# Shaping a nanobody against a Cupriavidus ribosome modulation factor

The target was a ribosome modulation factor from Cupriavidus, possibly a single domain of it, and the binder was a nanobody.

Target sequence: MMALADKTPWDPSPQHVARIRSKMPAPQACPYCDSPVRIVNNSEIYGASYGEWPWSYACTHCDAYVGMHPFTATPLGTLANKALRSARNKAKAPFDLLWKPSTKKRSAVYQALAAHLAVDIELCNFGLFDEATCDKAWRWALEQAATPESAYDRGSAAARHGIPISDCPFQNPELTSAWRKGWRALPLWSPDIPD

Starting nanobody: QVQLQESGGGLVQAGGSLRLSCAASGTISSFLSMGWYRQAPGKERELVAGIQRDGSTNYADSVKSRFTISRDNAKNTVYLQMNSLKPEDTAVYYCAATEQTIGLKRYWGQGTQVTVSS

The two are predicted to dock like this:
């Protein structure tokens, strides 16, 4: 029996493969430029190797890449360029706060997001989302955690950072109203805002 | 539901030129990439040229400097200008597009024959 330390993407752990619910095929070509895709150690991407399973699928031509499920060659999602990786990370951050550290809550939170996006639970995977779907997930996650008070505070912070009132992330009328009220509450004079 | 229609293929003598066109029924700004592939009889389909949403291009080594991919977003059309054609370029040429929504989706045209005579 081989130890997990001896596993590679070319000799993956069958047990880890079997646990993957939404298995995706190994990418053959980059979705952006159709160039070949290679398996690389993530040191080629980050300058140093990181994590227990430092393997990625990377485009041989552009900046698109994606990691793998640990001890498998199963991709975590589609190859993503910098913009899409940023969008996925942005959306996932508030989403993870809805369930972490409780793994028991995780399934219910994913089911609620899938219902909101009107997608099958098997497709409710940030690694499959495009930028528009990431934006929808991001807004949804913010609404799940928000109160009128926290929406007000977020609106005030948005005004301080120059975010337009039209960029309110909420659709819920009470939260939108609170956010806009906070956004508009900045005084005409403030130490943080020039005359 | 996206349809891709190639045109511009035909017979040409070695050293000649052809321009292939690929008209899309959908908005091409929604695609991550569009590109041209070719398949000669008994051979695997191979990438010839690709163009990304941001306009970045890539080419197979065998066609570099001779072929140019371009697009016209207003016409929803991608072009392949093929110069200095060789008998080895004889193939069916396919247009392809890649879309990302939730997951990836790949669209193919029906193909257009290019024949380069010696």
């Amino acid at each position: 029996m081989m130890a997990l330390a001896d596993k590679t993407p070319w000799d993956p752990s069958p047990q880890h493969v079997a646990r993957i619910r939404s298995k995706m095929p190994a990418p053959q070509a980059c979705p952006y430029c159709d160039s070949p895709v290679r398996i690389v150690n993530n040191s080629e991407i980050y300058g140093a190797s990181y994590g227990e399973w430092p393997w990625s699928y990377a485009c041989t031509h552009c900046d698109a890449y994606v990691g793998m499920h640990p001890f498998t060659a199963t991709p975590l999602g589609t190859l993503a360029n910098k913009a899409l990786r940023s969008a996925r990370n942005k959306a996932k951050a508030p989403f993870d706060l809805l369930w972490k550290p409780s793994t028991k809550k995780r399934s219910a939170v994913y089911q609620a997001l899938a219902a909101h996006l009107a997608v099958d639970i098997e497709l409710c995977n940030f690694g499959l989302f495009d930028e528009a779907t990431c934006d929808k997930a991001w807004r949804w996650a913010l609404e799940q955690a928000a109160t009128p008070e926290s929406a007000y505070d977020r609106g005030s912070a948005a005004a301080r950072h120059g975010i337009p009132i039209s960029d309110c992330p909420f659709q819920n009328p009470e939260l939108t109203s609170a956010w806009r009220k906070g956004w508009r509450a900045l005084p005409l004079w403030s130490p943080d805002i020039p005359d | 539901q996206v349809q891709l229609q190639e045109s511009g293929g035909g017979l040409v003598q070695a050293g000649g030129s052809l321009r292939l066109s690929c008209a899309a029924s959908g908005t091409i700004s929604s695609f991550l990439s569009m590109g041209w592939y070719r398949q000669a009889p008994g051979k695997e389909r191979e990438l010839v040229a690709g163009i990304q949403r941001d306009g970045s291009t890539n080419y197979a080594d065998s066609v570099k400097s001779r072929f140019t991919i371009s697009r016209d977003n207003a016409k929803n059309t991608v072009y392949l200008q093929m110069n200095s054609l060789k008998p080895e370029d004889t193939a069916v040429y396919y247009c392809a597009a890649t879309e990302q929504t939730i997951g990836l989706k790949r669209y193919w045209g029906q193909g257009t024959q290019v024949t380069v005579s010696s």

The site comprised a target loop from Pro31 to Asp34, nearby Thr78, and a largely hydrophobic patch of Val119, Leu123, Phe129 and Thr133. All three nanobody CDRs and two framework residues met the loop, while CDR3 also covered the patch and paired with the backbone of target Leu128 and Asp130.

All structures and binding outcomes here were computed predictions, not measurements. Residues are numbered sequentially along each chain, without an antibody scheme. Each variant was made from, and compared with, the best design so far, called the incumbent.

## CDR3 and its supporting loops

The first variant combined Ser33Gly, Thr101Ser, Gly103Asp and Leu104Lys, and predicted affinity fell. Binder Ser33 had hydrogen-bonded to the backbone of target Pro31, Thr101 and Gly103 had supplied the backbone pairing, and Leu104 had rested against target Pro31 and Thr78. No reliable binding geometry emerged. A lost hydroxyl or two new charges could have been responsible.

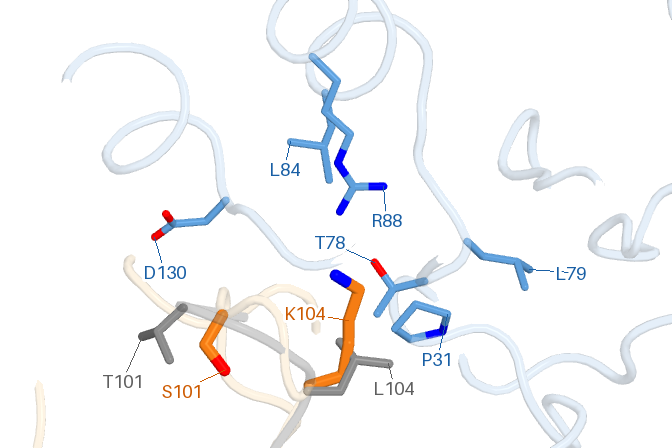
Leu104Lys and Thr101Ser overlaid on the earlier pose, with old side chains gray, new ones orange and target residues, including Pro31, Thr78 and Asp130, blue. Throughout, dashed lines are the polar contacts of just the one model drawn; a bond that most other predictions lack is treated as absent in the text.

Thr98Arg, Gln100Glu, Ile102Asn and Gly103Asn together lowered predicted affinity. In the incumbent, Thr98 touched target Pro31, Gln100 hydrogen-bonded to target Thr78, and Ile102 lay on the hydrophobic patch. The variant's placement was uncertain. Polar asparagine seemed a poor match for the patch, though its effect was not isolated.

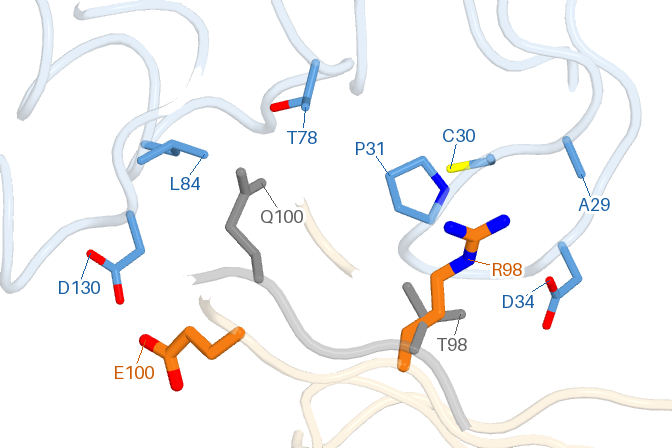
Gln100Glu and Thr98Arg overlaid on the earlier pose, near target Pro31, Thr78 and Asp130.

With Leu32Lys, Asn58Asp, Thr98Asp and Arg106Ser, predicted affinity dropped. Binder Leu32 had contacted target Pro31 and Tyr32, Asn58 had hydrogen-bonded to the backbone of target Cys33, and Arg106 had formed a salt bridge with target Asp34. The new contacts were unresolved, but removing that bridge while adding two carboxylates near an acidic residue was plausibly costly.

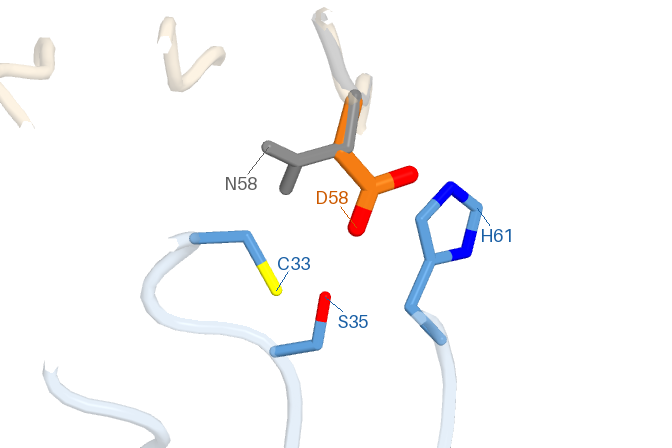
Asn58Asp overlaid on the earlier pose, beside target Cys33, Ser35 and His61.

The single mutation Leu104Trp reduced predicted affinity. Leucine had fitted against target Pro31 and Thr78, whereas the tryptophan variant could not be placed reliably. The rigid indole was probably too large for this space.

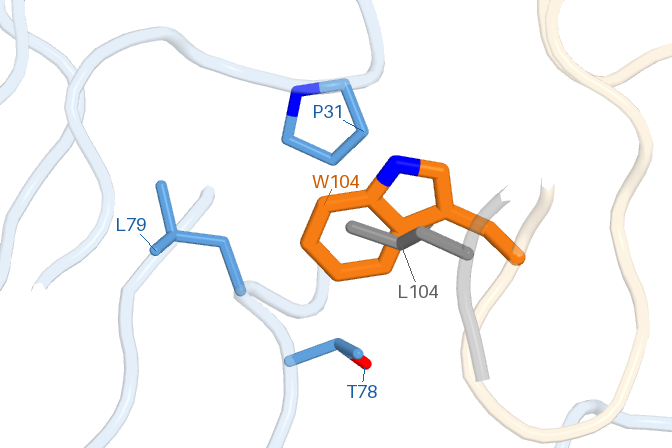
Leu104Trp beside target Pro31, Thr78 and Leu79.

Ser33Gly was next paired with Ile102Gly, and predicted affinity fell. These mutations removed the hydroxyl facing target Pro31 and the side chain covering the hydrophobic patch. No well-defined complex remained, perhaps through both lost contact and the extra flexibility of glycine.

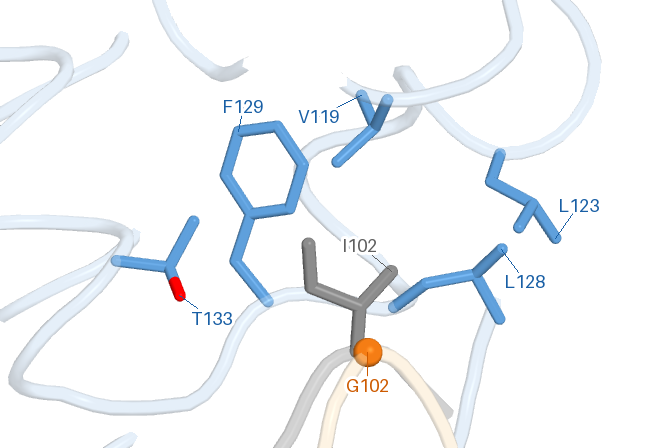
Ile102Gly overlaid on the earlier pose, among target Val119, Leu123, Phe129 and Thr133.

Gln52Ile with Thr101Lys brought a fall in predicted affinity. Binder Gln52 had lain against target Tyr32 and Cys33, and Thr101 had bonded through its backbone to target Asp130. Lysine might in principle attract that aspartate, but the geometry was too uncertain to show such a pair or explain the loss.

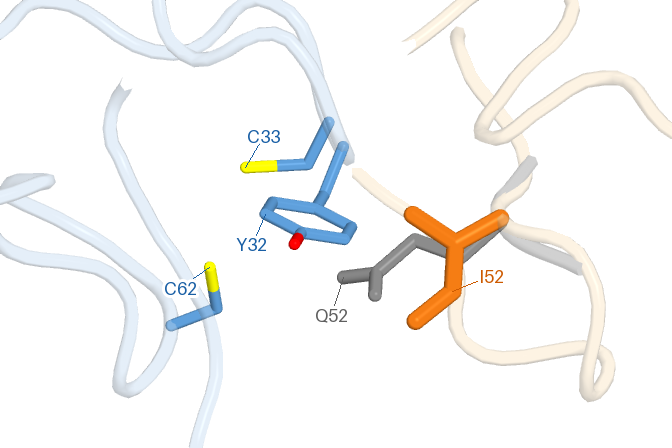
Gln52Ile overlaid on the earlier pose, near target Tyr32, Cys33 and Cys62.

A variant carrying Leu32Gly, Asn58Asp, Ile102Trp and Arg106Lys lost predicted affinity. It gave up a side chain facing target Pro31 and Tyr32, put a charge near target Cys33 and enlarged the residue on the patch, while keeping a cation for target Asp34. Without a dependable structure, the cause stayed open. The starting design remained the incumbent.

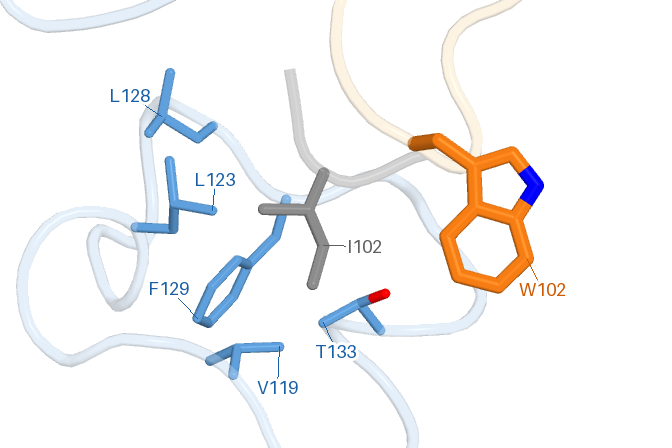
Ile102Trp overlaid on the earlier pose, among target Val119, Leu123, Phe129 and Thr133.

## The Pro31 loop and nearby charges

A variant carrying Leu32Ile and Ser56Arg gained predicted affinity. Ile32 in CDR1 kept leucine's contacts with target Pro31 and Tyr32. In CDR2, Ser56 had lacked a steady partner, whereas the long, positive Arg56 formed a salt bridge with target Asp63. Binder Gln52 lost contact with target Cys33, as did Thr98 with target Pro31. The bridge offered a plausible explanation, although neither mutation was tested alone. Both were carried forward.

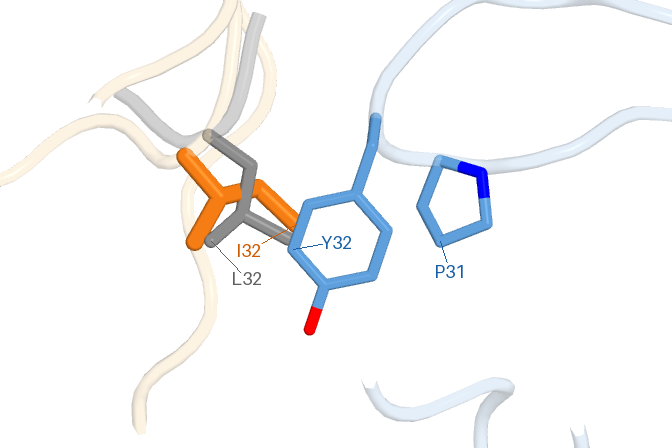
Leu32Ile beside target Pro31 and Tyr32.

Arg106Lys alone raised predicted affinity and joined the incumbent. At this CDR3 position, both arginine and lysine formed a salt bridge with target Asp34, so the contacts did not explain the gain. The mutation had appeared in an earlier losing variant, a reminder that a group's outcome need not apply to each member.

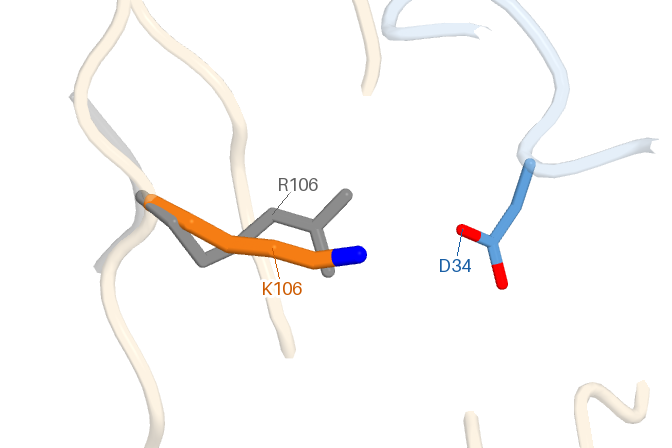
Arg106Lys beside target Asp34.

## The CDR3 tip and the hydrophobic patch

Ile102Tyr alone lowered predicted affinity sharply. Isoleucine had contacted target Val119, Leu123, Phe129 and Thr133, but tyrosine gave no trustworthy arrangement. The larger ring apparently fitted poorly with the rest of CDR3 as it then stood.

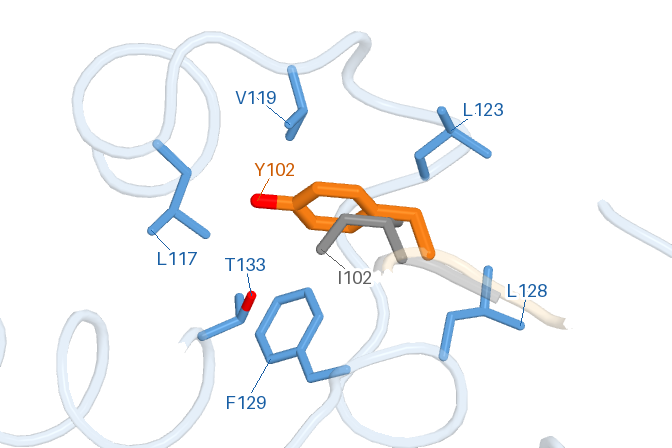
Ile102Tyr among target Val119, Leu123, Phe129 and Thr133.

With Ile32Met, Gln52His, Thr101Val and Gly103Arg, predicted affinity fell steeply. The first two positions had flanked target Tyr32, and the others had paired with the backbone of target Asp130 and Leu128. New contacts could not be assigned. Arginine may have disturbed a conformation accessible to glycine, but it was only one of four suspects.

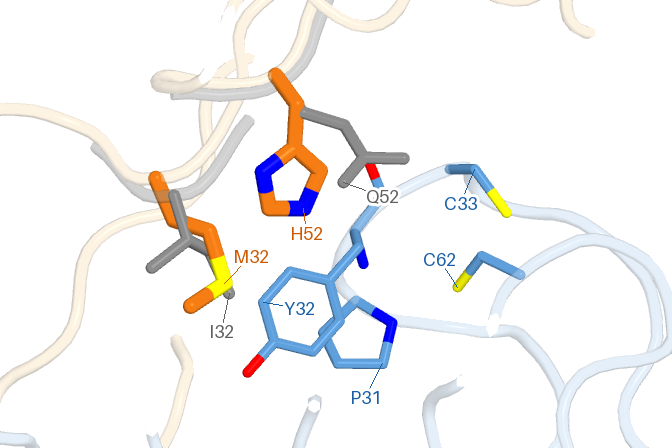
Ile32Met and Gln52His overlaid on the earlier pose, near target Pro31, Tyr32 and Cys33.

At the same positions, Ile32Val, Gln52Leu, Thr101His and Gly103Met produced a large fall in predicted affinity. The binding geometry was again undefined. Because methionine is neutral, any problem shared by these two variants at binder position 103 was more likely one of bulk or backbone shape than of charge.

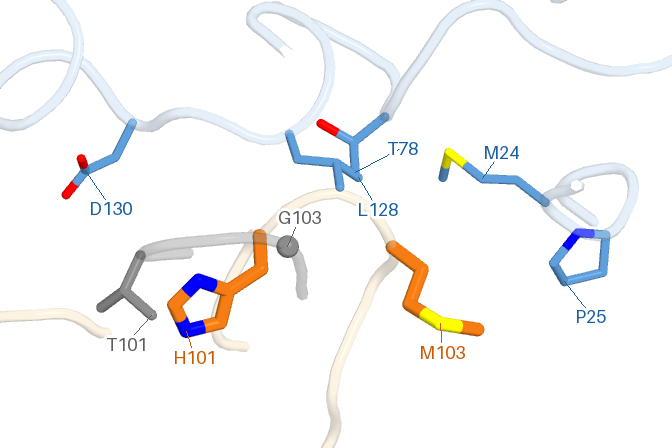
Thr101His and Gly103Met overlaid on the earlier pose, near target Thr78, Leu128 and Asp130.

Ile32Val, Arg56Leu, Thr101Glu and Leu104Phe greatly reduced predicted affinity. This set removed the cation paired with target Asp63, introduced a carboxylate near target Asp130 and put a ring where leucine had met target Pro31 and Thr78. Any of these could have hurt, and the modelled complex was too uncertain to distinguish them.

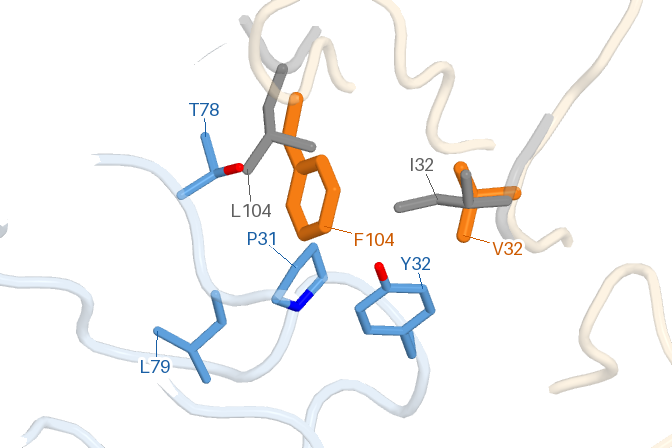
Leu104Phe and Ile32Val overlaid on the earlier pose, near target Pro31, Tyr32 and Thr78.

When Thr101Ile accompanied Ile102Tyr, predicted affinity fell far below the incumbent's. Binder Ile101 retained the backbone hydrogen bond to target Asp130 and also leaned against that residue, while Tyr102 touched the same four patch residues as isoleucine had. These largely preserved contacts did not account for the loss.

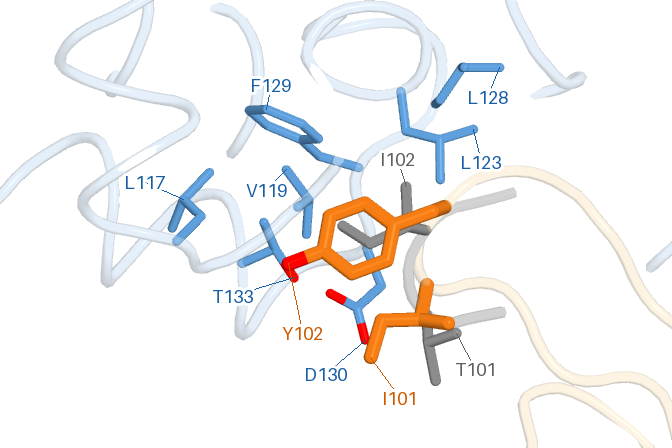
Ile102Tyr and Thr101Ile near target Val119, Leu123, Phe129 and Asp130.

Gly103Ser, on its own, caused a steep drop in predicted affinity. Glycine had made a backbone hydrogen bond with target Leu128, and the serine variant had no reliable placement. Sensitivity to so small a side chain suggested tight space or backbone angles favoring glycine, consistent with the losses of variants bearing aspartate, asparagine, arginine or methionine here.

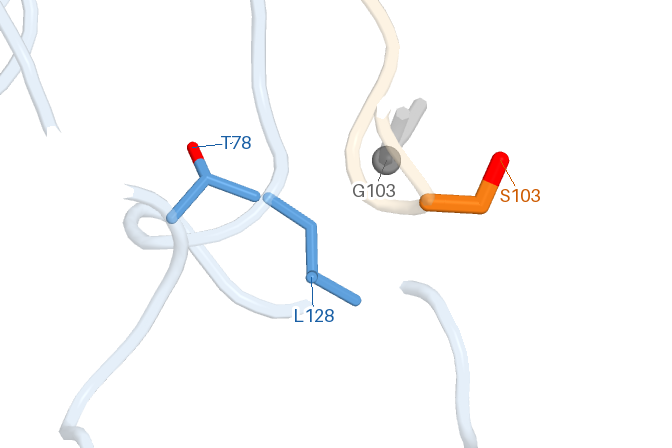
Gly103Ser overlaid on the earlier pose, beside target Thr78 and Leu128.

When Glu99Gln, Thr101Ile, Ile102Tyr and Leu104Ile were combined, predicted affinity rose, and all four were kept. Binder residue 99 had no steady partner before or after. Ile101 gave up the backbone bond to target Asp130 and only grazed it and Leu128. Tyr102 covered the patch and gained a backbone hydrogen bond with target Leu128, while Ile104 preserved the contacts with target Pro31 and Thr78. In CDR2, unmutated Arg53 gained a salt bridge with target Glu131.

The Ile101 and Tyr102 pair had fared badly in the same incumbent, so Glu99Gln, Leu104Ile or both made the difference, perhaps by letting CDR3 settle differently around the ring.

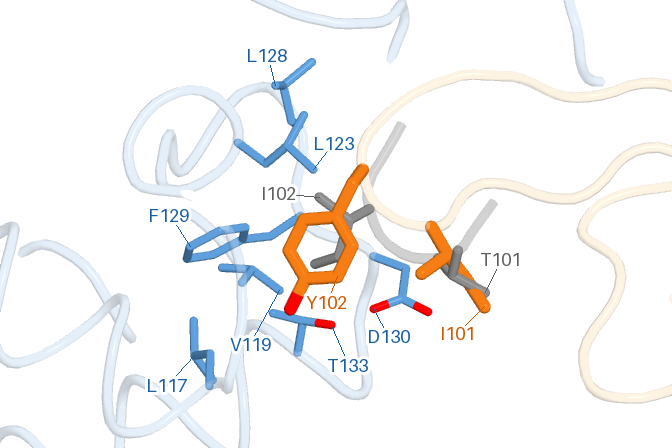
Ile102Tyr and Thr101Ile near target Val119, Leu123, Leu128, Phe129 and Asp130.

## The whole interface

This last variant was the best overall, with predicted affinity far above the start. It carried Leu32Ile, Ser56Arg, Glu99Gln, Thr101Ile, Ile102Tyr, Leu104Ile and Arg106Lys.

Final nanobody: QVQLQESGGGLVQAGGSLRLSCAASGTISSFISMGWYRQAPGKERELVAGIQRDGRTNYADSVKSRFTISRDNAKNTVYLQMNSLKPEDTAVYYCAATQQIYGIKKYWGQGTQVTVSS

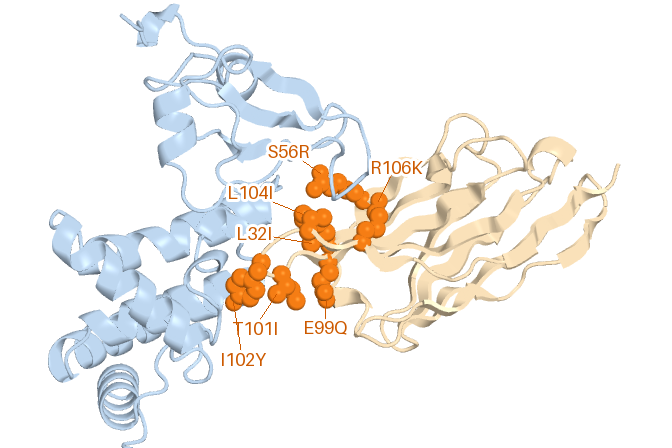
The final complex, with the target pale blue, the binder pale orange and side chains that differ from the start as orange spheres.

Around target Pro31, the predictions favored medium-sized aliphatic side chains at binder positions 32 and 104. Polar binder residues supplied hydrogen bonds nearby: Ser33 and Asn58 to the target loop's backbone, Tyr37 to target Asp34, and Gln100 to target Thr78. The favored design also met three target carboxylates with cations, pairing binder Lys106 with Asp34, Arg56 with Asp63, and Arg53 with Glu131.

On the hydrophobic patch, the predictions favored a substantial nonpolar surface at binder position 102, followed by glycine at 103. Isoleucine served at 102, whereas tyrosine was favored only alongside Gln99, Ile101 and Ile104. The clearest things to avoid were a side chain at 103, tryptophan at 104 and tyrosine introduced alone at 102. Combined mutations argued more tentatively against small or polar residues at 102, removing the salt-bridging cations, and adding negative charge near this acidic site.